# Editing a nanobody against an S4 domain protein

A phenylalanine sits in a loop between an arginine and a nearby lysine, an oily ring flanked by positive charges. It marks the site studied here, on an RNA-binding S4 domain-containing protein from an unclassified Sphingorhabdus. All the structures and outcomes below were predicted by a model, and none was measured in an experiment.

Target sequence: MRIDKLLFFLRFAKSRTLAQNWAETGHIRVNGRRVEKGSLPIAIGDVITLPIGDAVVSFKLLSMPIRRGPANEVKLCYQLMA

Starting nanobody: EVQLVESGGGLVQPGGSLRLSCAASGFTRGLNGSAWFRQAPGKEREGVSGIDRSDGSTYYADSVKGRFTISSDNAKNTVYLQMNSLRPEDTAVYYCARAIVIDGDLLDEDEYAYWGKGTLVTVSS

Predicted structure:
């Protein structure tokens, strides 16, 4: 799944367009490497890092979300990292 | 894992006050959305109040405006609901809820990933 769609489905981004902009402007890291395209494919087990408000949030992808579902459904797809 | 524990519920007479607390543990950075919901016997759960830490905005259900105040203490990872001028219709189980990002209505249950088990508030003479 593309990183921009993934962030939208997981409710980390309010829109795919916002997530695409974050990726293209260098705000996102995947496995420690800066992302340059919203089209970057993400695999299960990847670690994604992004700014949320004034915090830096990291998570590991555990499964692929099938939709932008309720927060209590989609949270099962990832594990927050300290 | 995120865990939420509510406290401060109890029995209070009409016109009284209670302060509810919701302590978060585990991963708490980046939990920018907080809300209180309540469920009275025989009724659907409803939103009471919400706060978004990212911009400090707050929201209240019409039924509690002017009586209830939501606040947060980021150093303690704790969210509060100050309930004044309590009425019998405020009797309910009160639930704390938290979210990483709020992109819609602060009182929409679908925005909140993490939920406490609830604390009972009874307002009766």
């Amino acid at each position: 799944m593309r990183i921009d769609k993934l962030l939208f489905f997981l409710r980390f981004a309010k829109s795919r367009t916002l997530a695409q902009n974050w990726a293209e402007t260098g705000h996102i890291r995947v496995n420690g490497r800066r992302v340059e395209k919203g089209s970057l494919p993400i695999a299960i087990g990847d670690v994604i890092t992004l700014p949320i408000g004034d915090a830096v949030v990291s998570f590991k992808l555990l499964s692929m979300p099938i939709r932008r579902g309720p927060a209590n459904e989609v949270k099962l797809c990832y594990q927050l990292m300290a | 894992e995120v865990q939420l524990v509510e406290s401060g519920g109890g029995l209070v007479q009409p016109g009284g006050s209670l302060r509810l607390s919701c302590a978060a543990s585990g991963f708490t950075r980046g939990l920018n959305g907080s809300a209180w919901f309540r469920q009275a016997p025989g009724k659907e759960r409803e939103g009471v109040s919400g706060i978004d830490r990212s911009d400090g905005s707050t929201y209240y259900a019409d039924s509690v405006k002017g009586r209830f105040t939501i606040s947060s203490d980021n150093a303690k990872n704790t969210v509060y609901l100050q309930m004044n001028s309590l009425r019998p219709e405020d009797t309910a189980v009160y639930y704390c809820a938290r979210a990483i990002v709020i992109d819609g209505d602060l009182l929409d249950e679908d925005e909140y990933a993490y939920w406490g088990k609830g604390t009972l508030v009874t307002v009766s003479s």

Numbering runs sequentially along each chain, without an antibody scheme. In the starting model, the nanobody's third binding loop, CDR3, covered that phenylalanine, target Phe12, and reached a helix carrying target Ala71 and Lys75. Binder Phe27, in CDR1, lay against target Val57 and Leu80 through Ala82. Each variant made one edit to the best design so far, and edited residues always belong to the binder.

## 1. Gly30 to Arg

Changing Gly30 to Arg in CDR1 was predicted to impair binding, and the edit was dropped. The glycine had only grazed target Ile52, Ala55 and Val57, and the variant could not be placed reliably. The loop may need glycine's small size or backbone freedom.

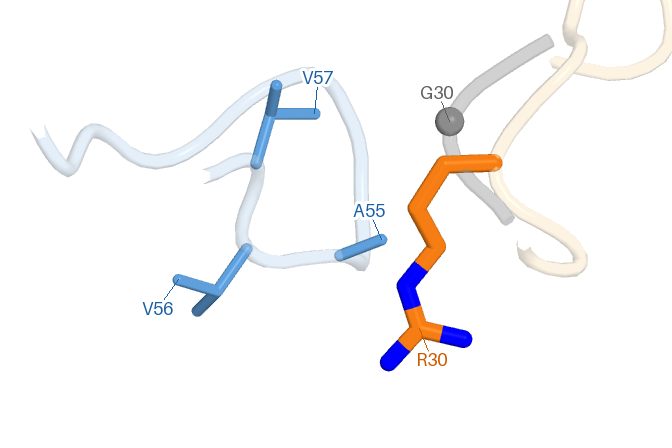
Gly30 to Arg, with the old residue in gray, the new one in orange, and target Ala55, Val56 and Val57 in blue. In every panel, a dashed line is a polar contact in that particular model; the description keeps to bonds found in a majority of the models.

## 2. Val101 to Ile

Val101 to Ile, in CDR3, was predicted to be tolerated. Valine rested against target Phe12 and Ile52, and isoleucine kept both while also reaching Arg11 and Ala13. The extra carbon touched more surface without evident benefit, so valine stayed.

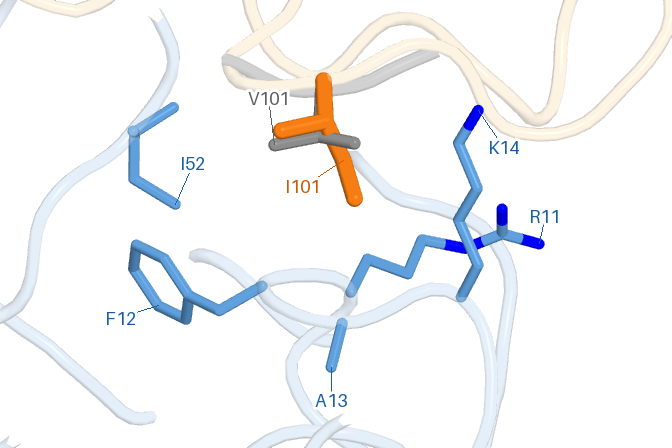
Val101 to Ile beside target Arg11, Phe12, Ala13, Lys14 and Ile52.

## 3. Tyr114 to Arg

At the end of CDR3, Tyr114 to Arg came out behind in the prediction and was set aside. The tyrosine had lain against target Lys75, while the variant gave no dependable arrangement. An aromatic ring can cover a lysine's hydrocarbon stem, whereas arginine may have been repelled by its charge.

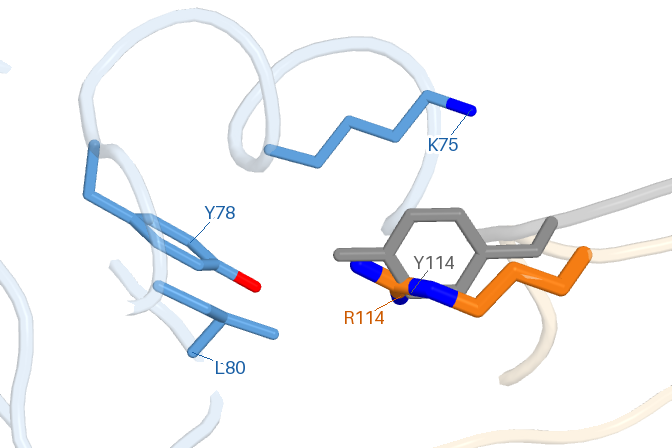
Tyr114 to Arg near target Lys75, Tyr78 and Leu80.

## 4. Tyr112 to Thr

Tyr112 to Thr in CDR3 was predicted to be severely damaging, so tyrosine remained. It had only brushed target Ala71 and Asn72, too little to explain the loss, and the variant's position on the target was uncertain. One possibility is that the ring supports the shape of CDR3 itself.

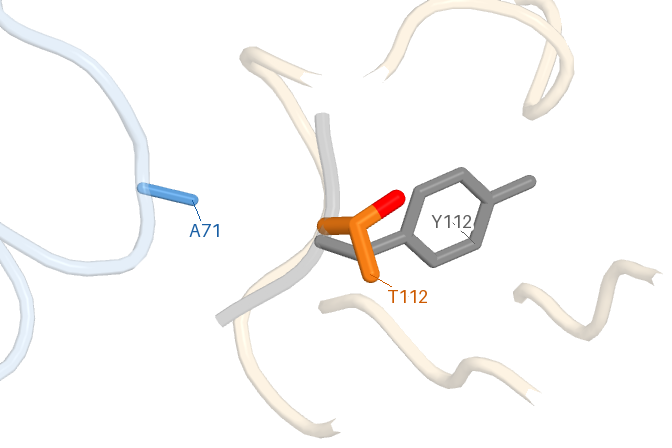
Tyr112 to Thr next to target Ala71.

## 5. Asp110 to Leu

Predicted binding was essentially unchanged by Asp110 to Leu in CDR3, which was not kept. Both residues sat against target Pro70 and formed a backbone-to-backbone hydrogen bond with Ala71. That bond uses no side-chain atoms, which probably explains why such different residues served equally well.

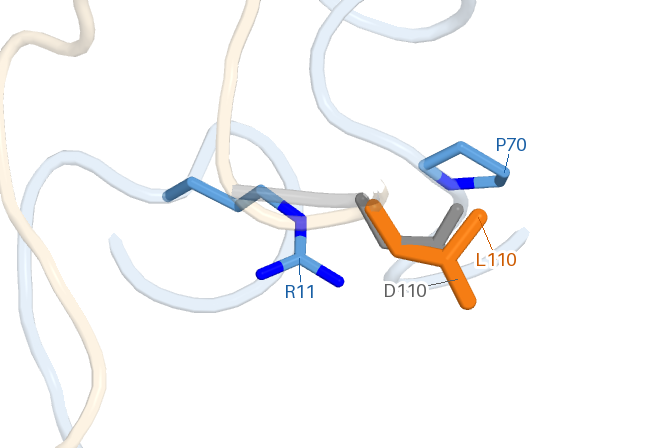
Asp110 to Leu with target Arg11 and Pro70.

## 6. Asn32 to Arg

Asn32 to Arg, in CDR1, came out level in the prediction. Asparagine had skimmed target Ile52 and Gly53, and the longer arginine settled against Ile52. The closer contact apparently added little, and the starting nanobody remained the best design so far.

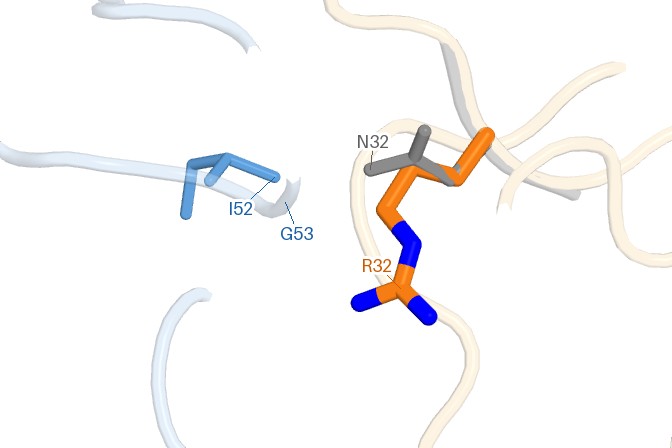
Asn32 to Arg alongside target Ile52 and Gly53.

## 7. Glu111 to Gln

Glu111 to Gln in CDR3 was predicted to improve binding, and this variant became the best design so far. Glutamate had formed a salt bridge with target Arg11, while the similarly sized but neutral glutamine only lightly touched Arg11 and Ala71.

The contacts alone do not explain the gain. A charged group pays a price for shedding water at an interface, and this one belonged to an already acidic loop whose Asp103 also paired with target Arg11. The charge may have cost more than its bridge returned.

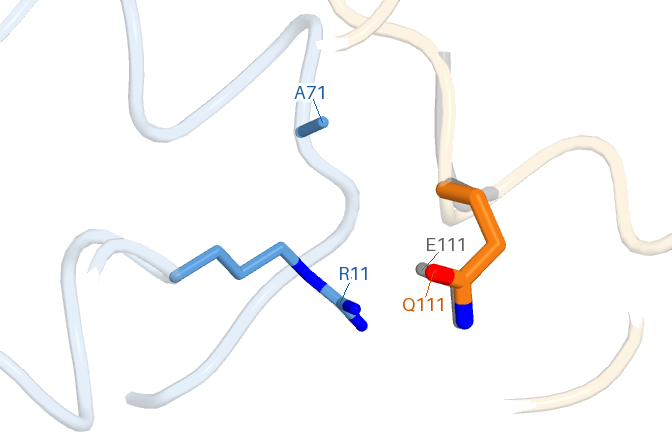
Glu111 to Gln beside target Arg11 and Ala71.

## 8. Ile102 to Trp

Ile102 to Trp, in CDR3, was expected to reduce affinity and was discarded. Isoleucine had grazed target Lys14, but tryptophan found no lasting partner. Binder Ile100 also lost its contact with target Ile52, and binder Asp103 its salt bridge with target Arg11, suggesting that the bulky ring disturbed the loop on either side.

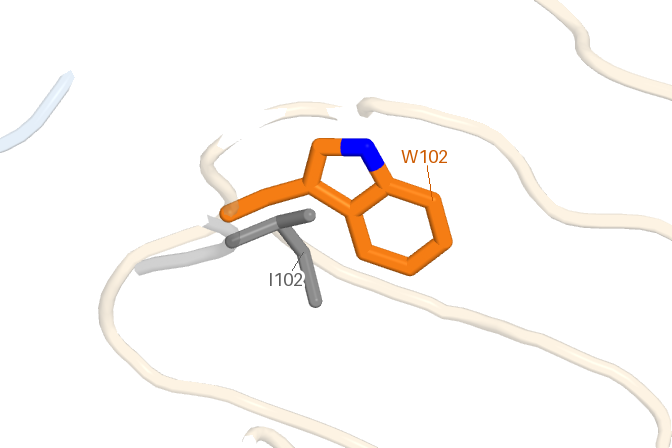
Ile102 to Trp, with no target residue close enough to be drawn.

## 9. Asp110 to Val

The prediction rated Asp110 to Val as neutral, so aspartate stayed. Valine preserved the contact with target Pro70 and the backbone bond to Ala71, as leucine had. Elsewhere, binder Phe27 slipped away from target Val57 at no apparent cost.

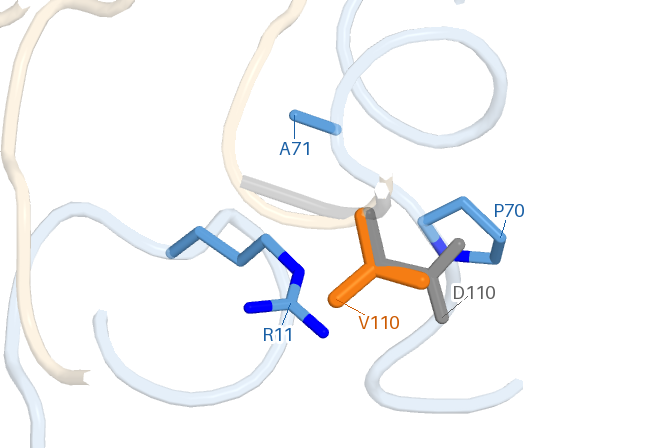
Asp110 to Val near target Arg11, Pro70 and Ala71.

## 10. Asp103 to Glu

Lengthening Asp103 to Glu in CDR3 was predicted to be tolerated, but was not carried forward. Aspartate had formed salt bridges with target Arg11 and Arg68 while resting against Lys14. Glutamate retained Arg68 and Lys14 and gave up the Arg11 bridge, so this basic patch seems to accept either acid.

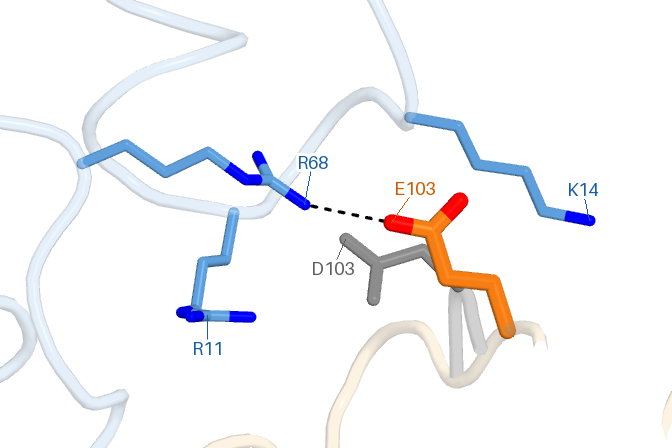
Asp103 to Glu among target Arg11, Lys14 and Arg68.

## 11. Asn32 to Arg

Tried again with Gln111 in place, Asn32 to Arg left expected affinity about the same and was not adopted. This time, faint contacts with target Ile52 and Gly53 gave way to a salt bridge with Asp54, while binder Phe27 lost target Val57. A charge pair at the rim of an interface competes with water, which may be why it earned nothing.

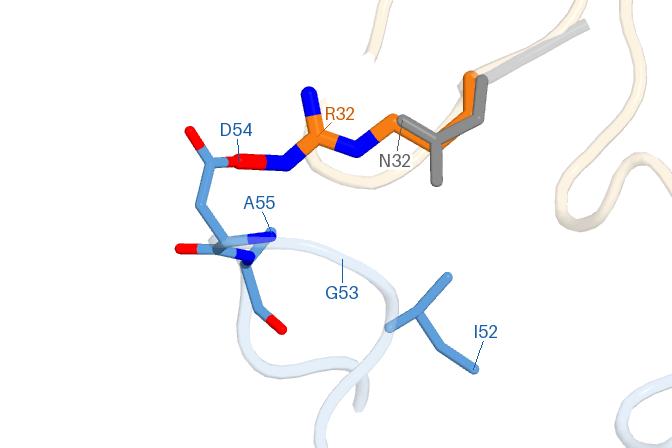
Asn32 to Arg with target Ile52, Gly53, Asp54 and Ala55.

## 12. Asn32 to Ser

Shortening Asn32 to Ser made no real difference to predicted binding, and asparagine was retained. Serine lost even the light touch on target Ile52 and Gly53. With longer and shorter side chains faring alike, this position appeared to contribute little.

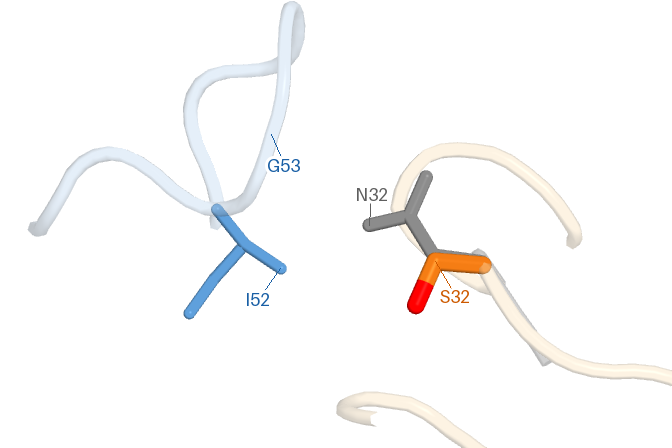
Asn32 to Ser next to target Ile52 and Gly53.

## 13. Tyr112 to Ala

Tyr112 to Ala was predicted to impair binding and was dropped. Alanine brushed target Ala71 and Asn72 just as tyrosine had, but other contacts shifted. Binder Ala113 no longer nestled against target Lys75 and binder Phe27 left target Val57, although binder Arg29 gained a hydrogen bond to the backbone of target Val56. Together with the threonine result, this suggests that the ring helps position its neighbours.

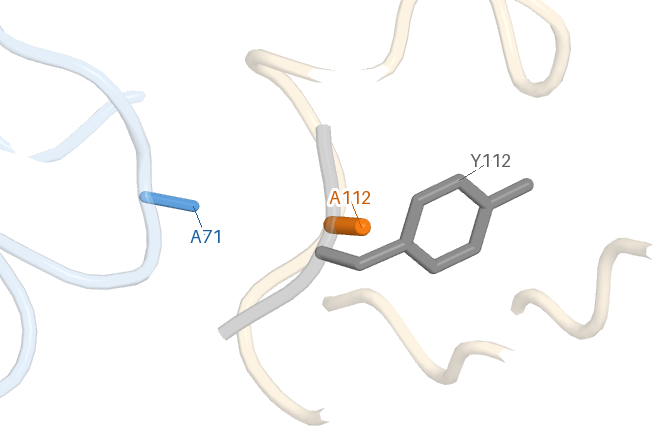
Tyr112 to Ala beside target Ala71.

## 14. Gln111 to Asp

Gln111 to Asp came out behind in the prediction, leaving glutamine in place. Where glutamine had skimmed target Arg11 and Ala71, aspartate restored the Arg11 salt bridge. However, binder Ile100 lost target Tyr78 and Leu80, and binder Phe27 lost target Val57. Both acids had now trailed the neutral amide, pointing to negative charge as the likely liability here.

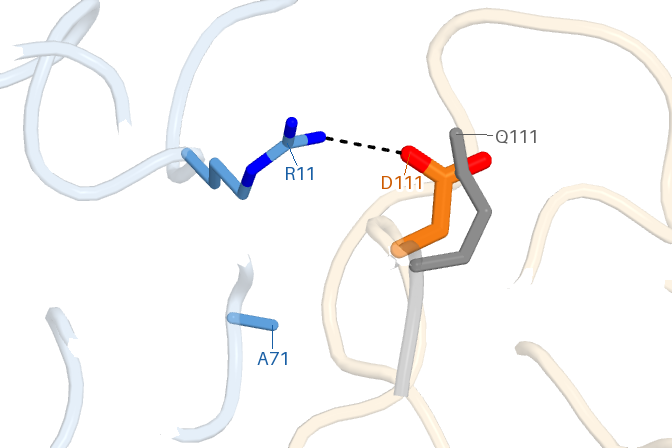
Gln111 to Asp near target Arg11 and Ala71.

## 15. Ala113 to Leu

Ala113 to Leu in CDR3 was expected to reduce affinity sharply and was rejected. Alanine had fitted against target Ala71 and Lys75, with its backbone hydrogen-bonded to Lys75. The variant yielded no trustworthy complex, plausibly because leucine was too large to sit so close to the helix.

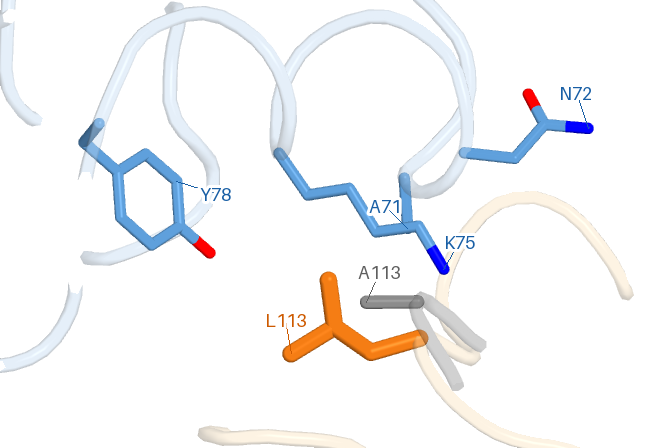
Ala113 to Leu with target Ala71, Asn72, Lys75 and Tyr78.

## 16. Arg53 to Lys

In CDR2, Arg53 to Lys was predicted to be neutral, and arginine stayed. It had made only glancing contact with target Asp54, and lysine, though also positive, made none that persisted. There was probably little to lose at this peripheral position.

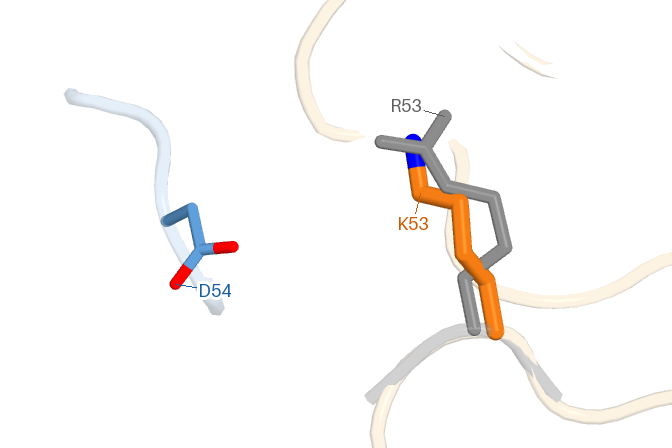
Arg53 to Lys alongside target Asp54.

## 17. Tyr114 to Asn

Tyr114 to Asn fell far behind in the prediction and was not kept. The short, polar asparagine did not replace tyrosine's contact with target Lys75 or find another stable one. Binder Phe27 also lost target Val57, and binder Ile100 lost target Tyr78. As with arginine, the likeliest reading is that this spot suits a broad aromatic surface.

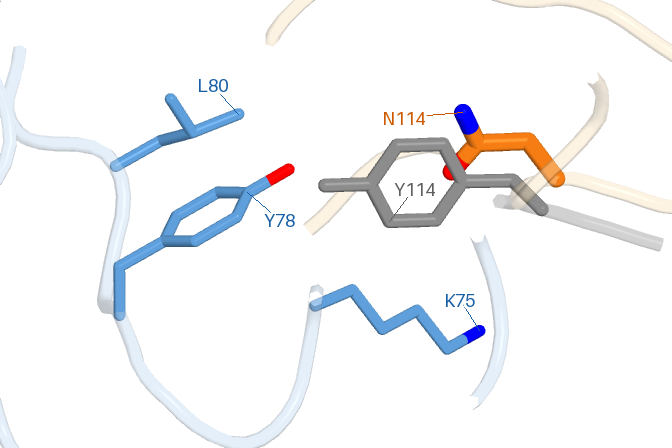
Tyr114 to Asn beside target Lys75, Tyr78 and Leu80.

## 18. Ile100 to Leu

Ile100 to Leu, in CDR3, was predicted to be advantageous and was carried forward. Isoleucine had contacted target Phe12, Ile52, Tyr78 and Leu80, while leucine kept only Phe12 and Leu80. Over in CDR1, binder Arg29 gained hydrogen bonds to the backbone of target Val56 and Met81.

Leucine is similarly hydrophobic but branches one carbon farther from the backbone. That shape may have let the nanobody settle differently and engage CDR1 more fully.

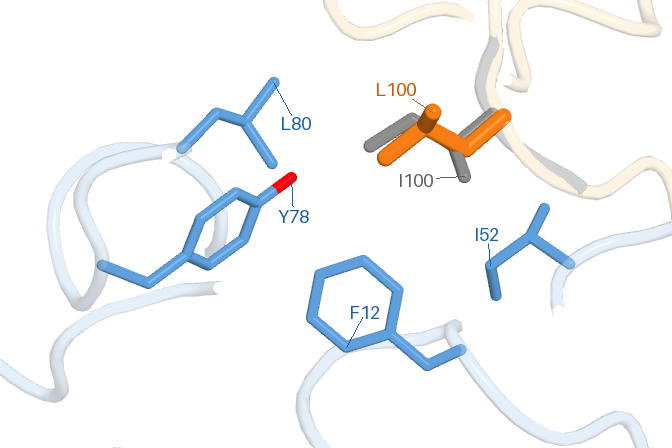
Ile100 to Leu among target Phe12, Ile52, Tyr78 and Leu80.

## The final design

The best design overall combined Glu111 to Gln with Ile100 to Leu. It came out far ahead of the starting nanobody in the prediction, with moderate confidence in its modelled interface.

Final nanobody: EVQLVESGGGLVQPGGSLRLSCAASGFTRGLNGSAWFRQAPGKEREGVSGIDRSDGSTYYADSVKGRFTISSDNAKNTVYLQMNSLRPEDTAVYYCARALVIDGDLLDEDQYAYWGKGTLVTVSS

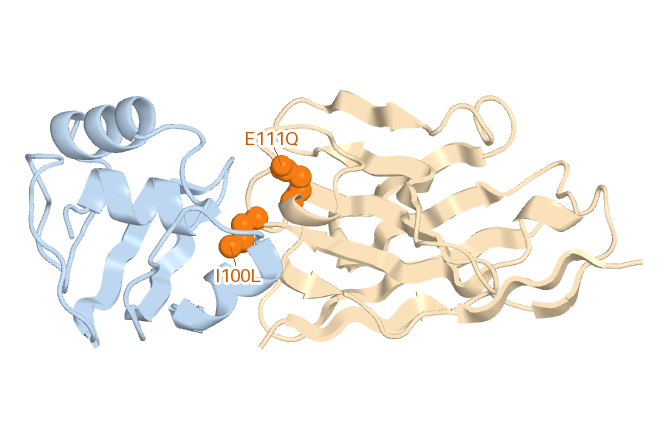
The whole final complex, with the target in pale blue, the binder in pale orange, and the changed side chains, Leu100 and Gln111, as orange spheres.

## What this target wants from a binder

The predictions favored medium-sized hydrophobic side chains around target Phe12, with leucine at binder position 100 and valine or isoleucine at 101. Either acid at 103 suited the basic patch around target Lys14 and Arg68. Binder Phe27 covered target Val57, Leu80 and Met81, and binder Arg29 bonded to the target backbone, although neither was tested by an edit.

Along the target helix, the predictions favored a neutral glutamine at binder position 111, a small alanine at 113, and tyrosines at 112 and 114. Position 110 kept its backbone bond with every side chain tried, and the edits at 32 and 53 mattered little.

The edits to avoid, on these predictions, were those that added bulk at binder positions 30, 102 or 113, removed either tyrosine ring, or put an acid at 111, even though that acid could form a salt bridge with the target.